# Nanobody variants against an IrrE N-terminal-like domain protein

The target is an IrrE N-terminal-like domain-containing protein from Acidimicrobiales.

Target sequence: MIDRQRSEVYAAELAAFDGTDLEVVRPLGDVVTLIHTVVAGEWWPGPTVTAVAMRADARSSCARTVPGGVEVRLATPQATWATAAHELAHALAGVDAGHDALYRRAMLDVVEVVTNTATGARRGLLHVEQLAGAYRAAGLDVADRTWPRPDAGGPIAL

Starting nanobody, numbered sequentially along the chain: EVQLLESGGGEVQPGGSLRLSCAASGFTFSKSNLSWYRQAPGKQREWVSTILYNGITVYAESVKGRFTISRDNAKNTLYLQMSSLRAEDTAVYYCAKPNLGPDINLYDDLTYWGQGTLVTVKP

The two are predicted to dock like this:
């Protein structure tokens, strides 16, 4: 693993999101539903994603490549919108990209879409601004998009 | 006010079938995602299945192939068809509307739940 920026990225994400709606622990089924709603939505330019529950004693979540797409495995103590965004960002940037500049671009876009989808409102840009600011303060650059920017338009049905 | 009212629970022999229903009101049913959860005695409530507003279905691994979630938007009703029932499927089954969308409680874990319907699969 050559994920040299993992700790710095996690610190930036925590700085941006601690105390916000993104970090509230929610029923696992709500987060599973949110992930599938984002992937089924008009913007999602990434692979097919399936979210599943980790075993009951699991403490960490992950994303992995499987035949046909990406499997996101969610641990109950980490069932938050921030975790949904983190794992979807890995799916979009490529699971092997780690936490590089392409991941950080994906995370900014996915945070916007996850927040807008979850709330039914255009609330995601505030989180994007906070995270982009945290990345900049940490000296973490953000790659250009290789996918369409998130649409500011219509929310997914609520 | 969101209301979810489950019915259709009962006793059944192993290998049997039941259909659960959930009558919903107080929100735009056709534009909402809906879920089933269950809670066995002494265990935490576990997610069973979700149906998205556009008809896409997702299942927990333990029920895939045996349970079918469906919806009837004209009747504002969610269904769970359960087949090949096993003793471990014994639980109170809950209809749920995820705490997502407008007027969400941003800082509390509030999913709208029904009162539940008991399914007992005899040993």
């Amino acid at each position: 693993m050559i994920d040299r920026q993992r700790s710095e990225v996690y610190a930036a994400e925590l700085a941006a999101f601690d105390g916000t709606d993104l970090e509230v622990v929610r029923p696992l089924g709500d987060v599973v539903t949110l992930i599938h709603t984002v992937v089924a939505g008009e913007w999602w330019p990434g692979p097919t994603v399936t979210a599943v529950a980790m075993r009951a004693d699991a403490r960490s979540s992950c994303a992995r490549t499987v035949p046909g797409g990406v499997e996101v495995r969610l641990a109950t103590p980490q069932a938050t919108w921030a975790t949904a965004a983190h794992e979807l960002a890995h799916a979009l940037a490529g699971v092997d990209a780690g936490h590089d500049a392409l991941y950080r671009r994906a995370m900014l876009d996915v945070v916007e879409v996850v927040t807008n989808t979850a709330t039914g409102a255009r609330r995601g840009l505030l989180h994007v601004e906070q995270l982009a600011g945290a990345y900049r303060a940490a000296g973490l650059d953000v790659a250009d998009r290789t996918w369409p920017r998130p649409d500011a338009g219509g929310p997914i049905a609520l | 006010e969101v209301q979810l009212l489950e019915s259709g629970g009962g006793e059944v022999q192993p290998g049997g079938s039941l259909r659960l229903s959930c009558a919903a009101s107080g929100f735009t049913f056709s534009k909402s995602n809906l879920s089933w959860y269950r809670q066995a005695p002494g265990k935490q409530r576990e997610w069973v299945s979700t149906i998205l507003y556009n008809g896409i279905t997702v299942y927990a691994e333990s029920v895939k192939g045996r349970f079918t979630i469906s919806r009837d938007n004209a009747k504002n009703t969610l269904y769970l068809q359960m087949s090949s029932l096993r003793a471990e499927d014994t639980a109170v089954y809950y209809c749920a509307k995820p705490n997502l969308g407008p007027d969400i409680n941003l800082y509390d874990d509030l999913t709208y739940w029904g009162q539940g319907t008991l399914v007992t699969v005899k040993p």

All structures and binding effects described here are computed predictions, and none has been measured in a laboratory.

## 1. T50->E/K97->M

The binder's T50, in CDR2, rests against target T33, while its K97, in CDR3, has no steady partner on the target. By the model, this variant is far less likely to bind than the start. It has no reliable pose. Glutamate may be too long and charged for the space threonine fills, but either swap could be responsible.

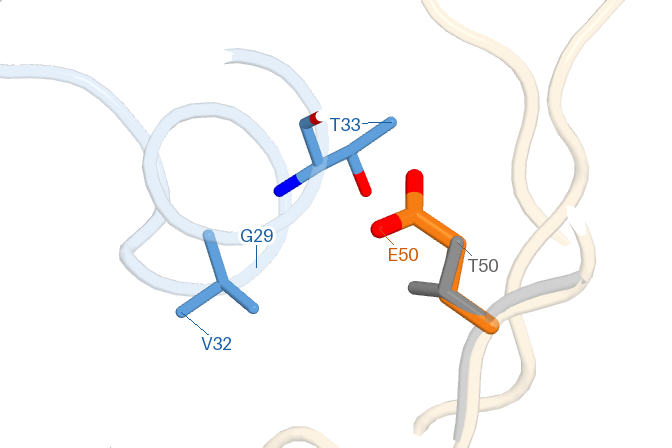
T50->E overlaid on the earlier pose, with the old side chain gray, the new one orange, and target G29, V32 and T33 blue. Here and below, any dashes link polar atoms that lie close in one sampled model; a bond that most other predictions lack is treated as absent in the text.

## 2. L100->W/D109->V

In the binder's CDR3, L100 touches target T33 and A118, and D109 touches target P27. The model makes the pair much less likely to bind, and gives no dependable placement. Tryptophan may crowd the helices around the leucine, and valine removes a charge, but the effects cannot be separated here.

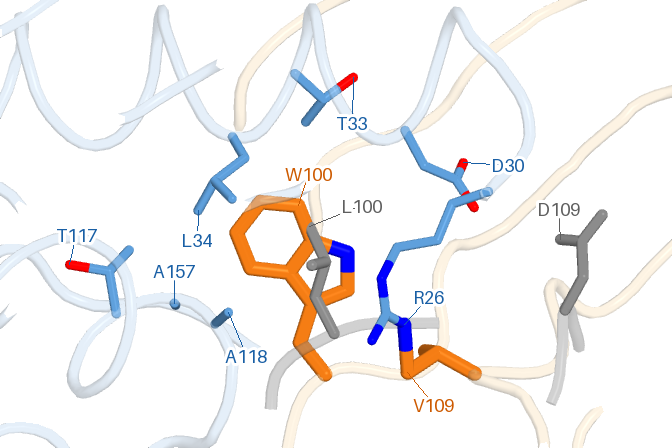
L100->W/D109->V beside target R26, D30, T33, L34 and A118.

## 3. I104->K

The binder's I104, in CDR3, lies against target W81 and T119. With lysine there, the starting design is far less likely to bind, by the model. The swap trades a branched hydrocarbon for a flexible, charged chain, but with the pose uncertain, no contacts explain the drop.

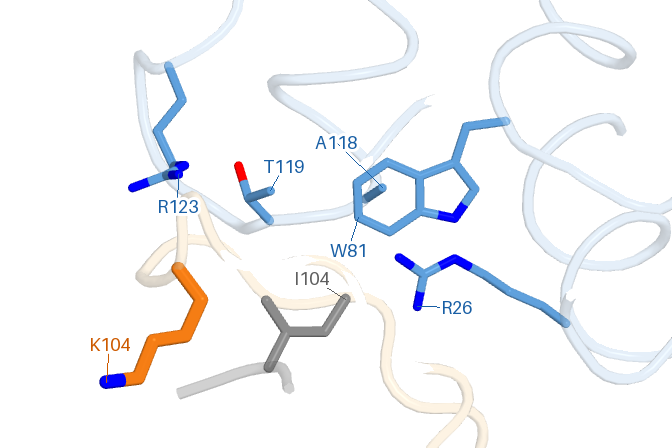
I104->K overlaid on the earlier pose, near target R26, W81, T119 and R123.

## 4. D109->L

This swap changes only the binder's D109, which leans on target P27. Binding becomes far less likely in the model, and no clear pose emerges. Leucine could also pack against proline, so the missing ingredient is probably aspartate's negative charge, close to target R26.

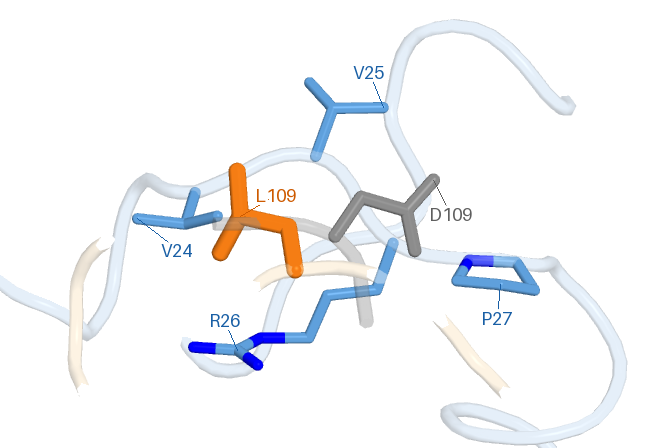
D109->L beside target V24, V25, R26 and P27.

## 5. N33->P/L106->Y

The binder's N33, in CDR1, makes no lasting target contact, and its L106, in CDR3, hydrogen-bonds through the backbone to target R26. The variant is more likely to bind, by the model, and becomes the best design so far.

Binder P33 now meets target T33, while Y106 lies against target T119 and R123 and hydrogen-bonds to the arginine. Binder W47, L100 and W113 also gain contacts with target L28, W81 and P27, respectively. Proline may stiffen CDR1, and tyrosine offers arginine both a ring and a hydroxyl. Both swaps carry forward, though neither can be credited alone.

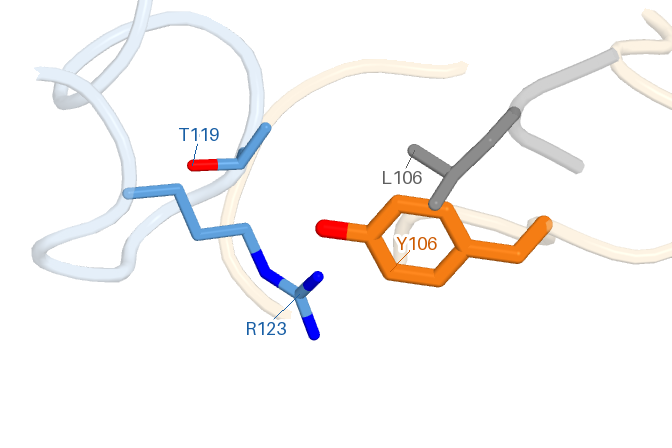
L106->Y beside target T119 and R123, with the old binder overlaid on the new pose.

## 6. P98->N/Y106->E

In CDR3, P98 sits against target D30 and T33, and Y106 engages target T119 and R123. Compared with the best design so far, the model finds this variant far less likely to bind. Its placement is unresolved. Losing proline may loosen the loop, and glutamate, although opposite in charge to arginine, lacks tyrosine's broad packing surface.

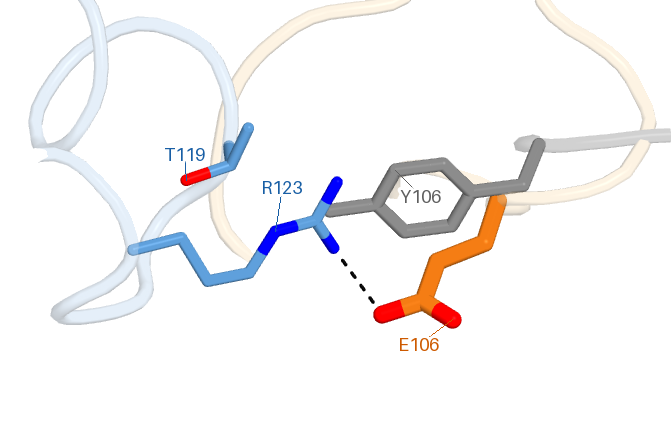
Y106->E beside target T119 and R123.

## 7. N99->H/L100->K

The backbone of binder N99 hydrogen-bonds to target D30, and neighboring L100 nestles among target D30, T33, L34, W81 and A118. Together the swaps leave the design much less likely to bind, by the model. There is no trustworthy pose. Burying lysine's charge in a partly hydrophobic hollow is a plausible cost, though histidine may contribute.

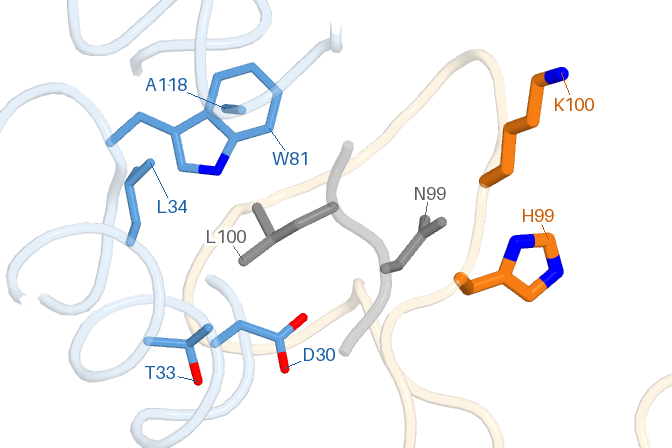
N99->H/L100->K overlaid on the earlier pose, among target D30, T33, L34, W81 and A118.

## 8. N99->M/D109->N

Binder N99 makes its backbone bond to target D30, while D109 at this stage only grazes target V24 and R26. This variant is less likely to bind, according to the model.

The new M99 merely brushes target D30 and A118, whereas N109 packs against and hydrogen-bonds to target R26. Binder P98 loses target T33, and both L100 and I104 lose target W81. One new hydrogen bond apparently does not make up for a less well seated CDR3.

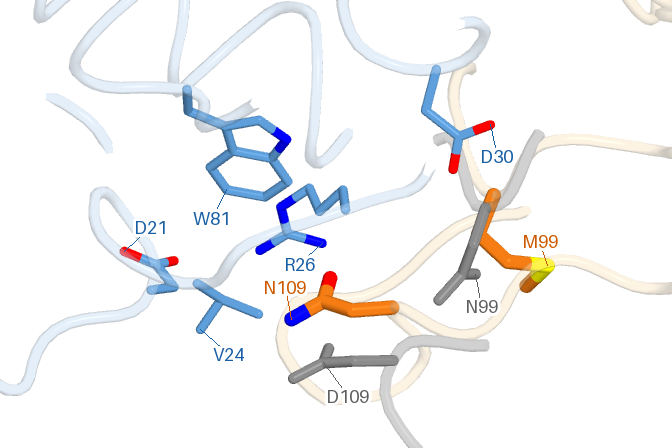
N99->M/D109->N with target D21, V24, R26, D30 and W81.

## 9. G101->S

The binder's G101, in CDR3, shares a backbone-to-backbone hydrogen bond with target A118. Serine makes the design far less likely to bind, by the model, and leaves the pose uncertain. The close approach of the two backbones may leave no room for a side chain, or the loop may need angles that glycine adopts most easily.

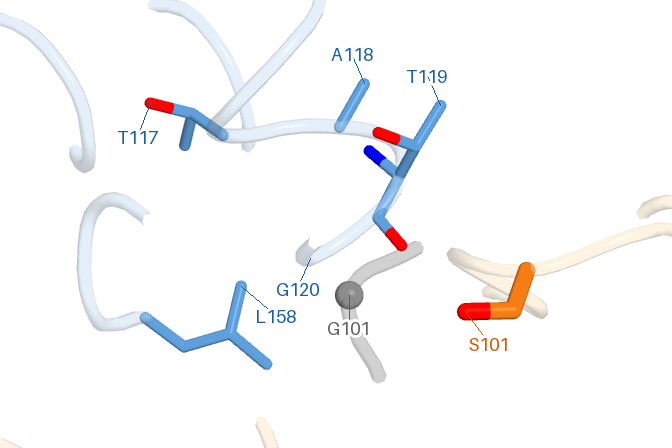
G101->S overlaid on the earlier pose, near target T117, A118, T119 and G120.

## 10. V58->Y/N99->K

V58, in the binder's CDR2, touches V32 and H36 on a target helix, and binder N99 bonds to target D30. The modelled result is a design far less likely to bind, with no settled pose. Tyrosine may be too bulky against the helix, but the lysine prevents a clean attribution.

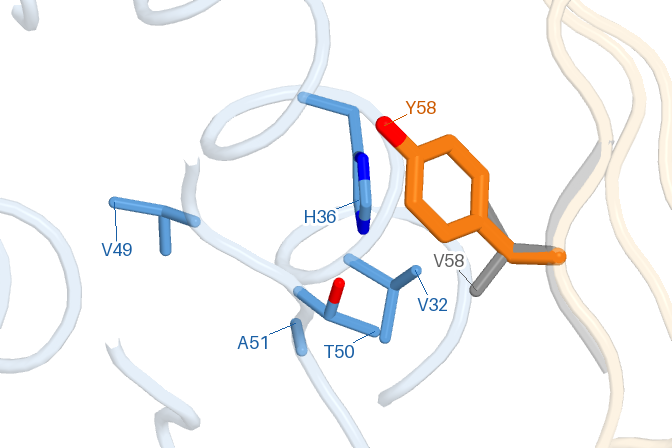
V58->Y overlaid on the earlier pose, near target V32, H36 and A51.

## 11. V58->T

Here binder V58 changes alone, at its contact with target V32 and H36. By the model, the variant is much less likely to bind. No reliable contacts can be read. Threonine has nearly valine's shape, with a hydroxyl in place of a methyl, which suggests that this patch prefers a nonpolar partner.

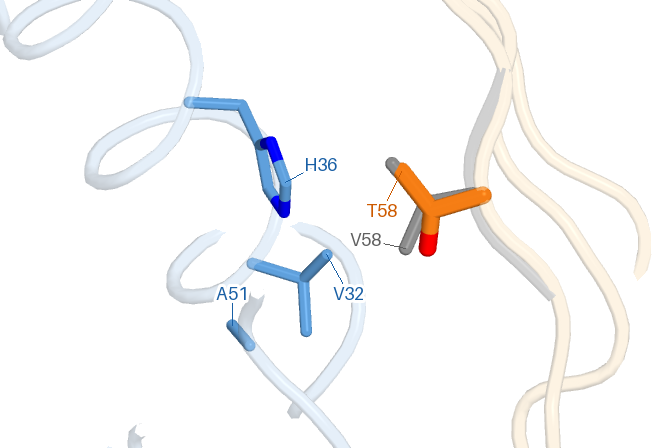
V58->T overlaid on the earlier pose, near target V32, H36 and A51.

## 12. L52->I

The binder's L52, in CDR2, lies on target T33 and H36. Isoleucine makes the design more likely to bind, by the model, and joins the best design so far. It keeps the contact with target H36 and adds no new partner, so the contacts do not explain the gain. Branching nearer the backbone may simply fit better.

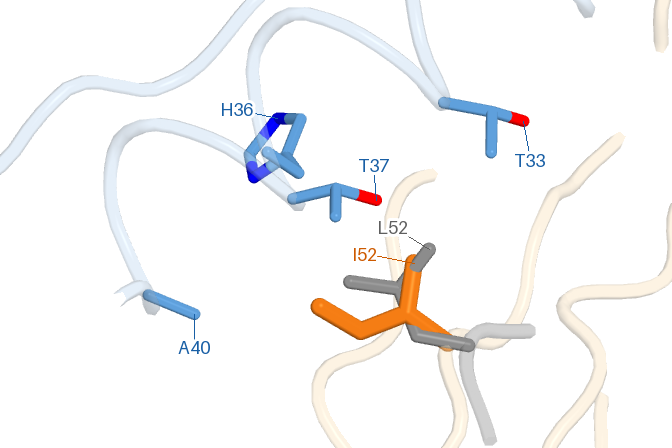
L52->I beside target T33, H36, T37 and A40.

## 13. I104->K

Binder I104 touches target W81 in a design that now carries P33, I52 and Y106. The model finds this variant far more likely to bind, and it becomes the best design so far.

K104 still lies on target W81, despite bringing its positive charge near target R26. Binder Y106 gains a hydrogen bond to the backbone of target T119. Meanwhile, binder N99 loses its bond to target D30, and L100 and P102 lose their packing against target L34 and G120, respectively. Lysine can interact favorably with an aromatic ring, but the same swap has the opposite outcome in variant 3. The intervening swaps may position the loop to accommodate it.

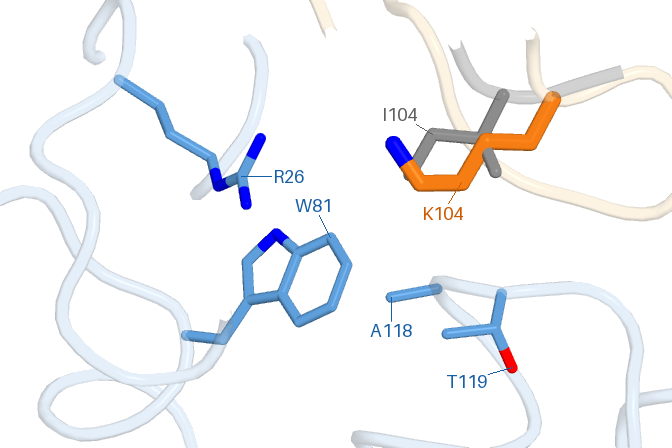
I104->K beside target R26, W81, A118 and T119.

## 14. P102->L/D109->S

In CDR3, P102 skims target G120, I156 and L158, and D109 now forms a salt bridge with target R26. With both replaced, the design is far less likely to bind, by the model.

L102 reaches target A157, but S109 has no steady partner. Binder L100 regains target L34, yet both it and K104 come off target W81, and K104 also leaves the vicinity of target R26. The lost salt bridge and a shifted loop probably outweigh the added packing.

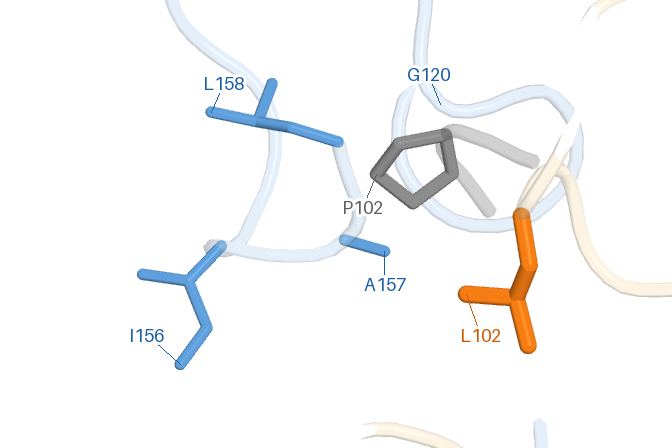
P102->L beside target G120, I156, A157 and L158.

## 15. L100->N

Binder L100 fills the space among target D30, T33, W81 and A118. In the model, asparagine makes binding much less likely, and no convincing pose remains. Because asparagine is polar and only somewhat smaller, leucine's hydrophobic surface seems to matter. This also fits the variants containing lysine or the much larger tryptophan here.

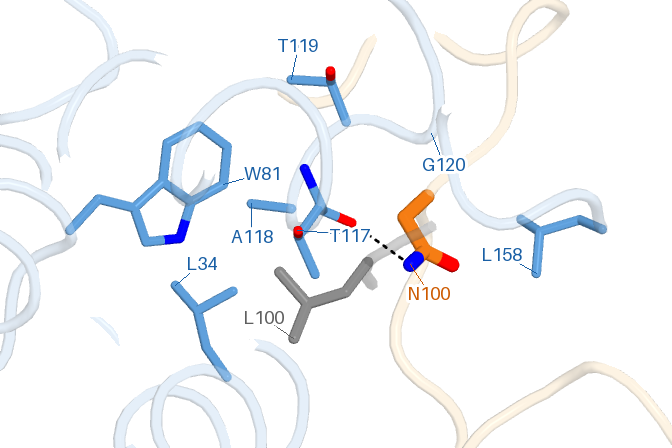
L100->N near target L34, W81, T117, A118 and T119.

## 16. D109->S

This swap replaces only the binder aspartate that pairs with target R26. It is enough to make the design far less likely to bind, by the model.

S109 hardly reaches the arginine. Binder K104 moves from target W81 to T119, Y106 gains a hydrogen bond to target R123, and G101 loses its backbone bond to target A118. The salt bridge therefore appears to help hold the rest of CDR3 in place, and its loss could account for variant 14.

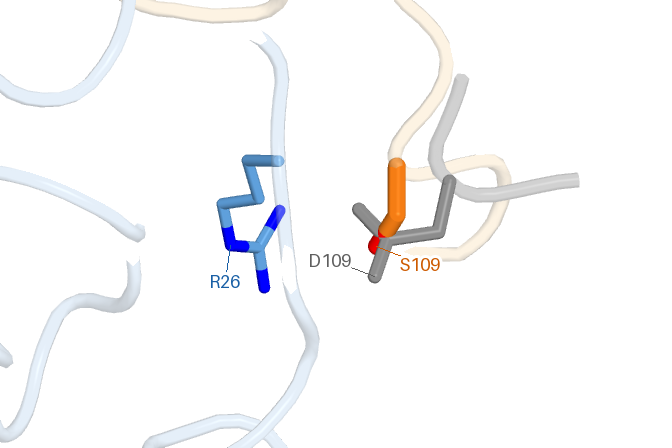
D109->S beside target R26.

## 17. Y53->F/V58->P

In CDR2, Y53 touches target L158, and V58 touches target V32 and H36. The variant is less likely to bind than the best design so far, by the model.

F53 has no steady contact, while P58 keeps both of valine's partners. Binder W47 picks up target V52, but Y106 loses its bond to the backbone of target T119. The missing hydroxyl or proline's constraint on the backbone could each be the cause.

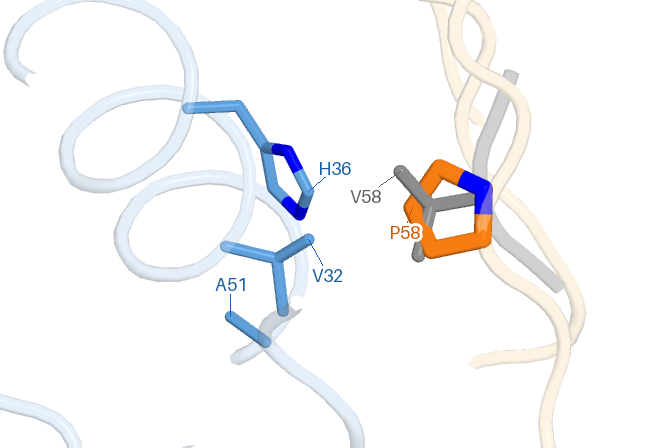
V58->P beside target V32, H36 and A51.

## The final design and what the target wants

The best design overall is variant 13, which carries N33->P/L52->I/I104->K/L106->Y. By the model, it is far more likely to bind than the start, and its interface is predicted with confidence.

Final sequence: EVQLLESGGGEVQPGGSLRLSCAASGFTFSKSPLSWYRQAPGKQREWVSTIIYNGITVYAESVKGRFTISRDNAKNTLYLQMSSLRAEDTAVYYCAKPNLGPDKNYYDDLTYWGQGTLVTVKP

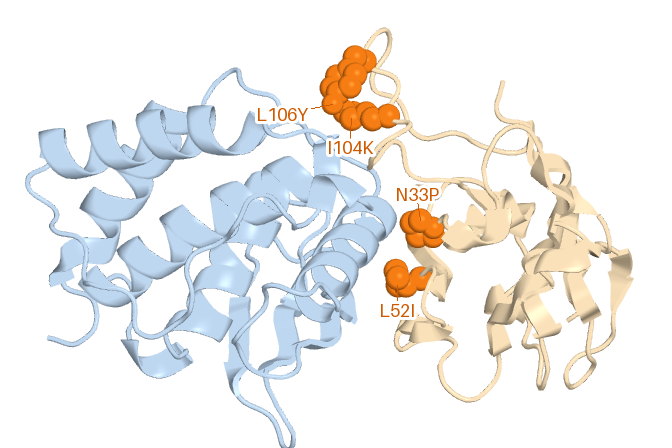
The final complex, with the target pale blue, the binder pale orange and the side chains that differ from the start as orange spheres.

The predictions favor compact, nonpolar side chains along the target helix bearing D30, V32, T33 and H36, supplied by binder P33, I52, V58 and P98. The framework aromatics Y37, W47 and W113 cover the target's P27 to G29 stretch. Binder T111 hydrogen-bonds to target D30, and Y53 reaches target L158.

In CDR3, they favor a medium-sized hydrophobic residue at 100, glycine at 101 for the backbone bond to target A118, and aspartate at 109 facing target R26. Tyrosine at 106, introduced together with binder P33, suits target T119 and R123. Lysine at 104, against target W81, is favored in the design carrying the other three swaps and strongly disfavored in the start.

The predictions argue against polar side chains at binder positions 58 and 100, adding a side chain at 101, and removing the charge at 109. Large aromatics at 58 and 100 also look unfavorable, although that evidence comes only from paired swaps.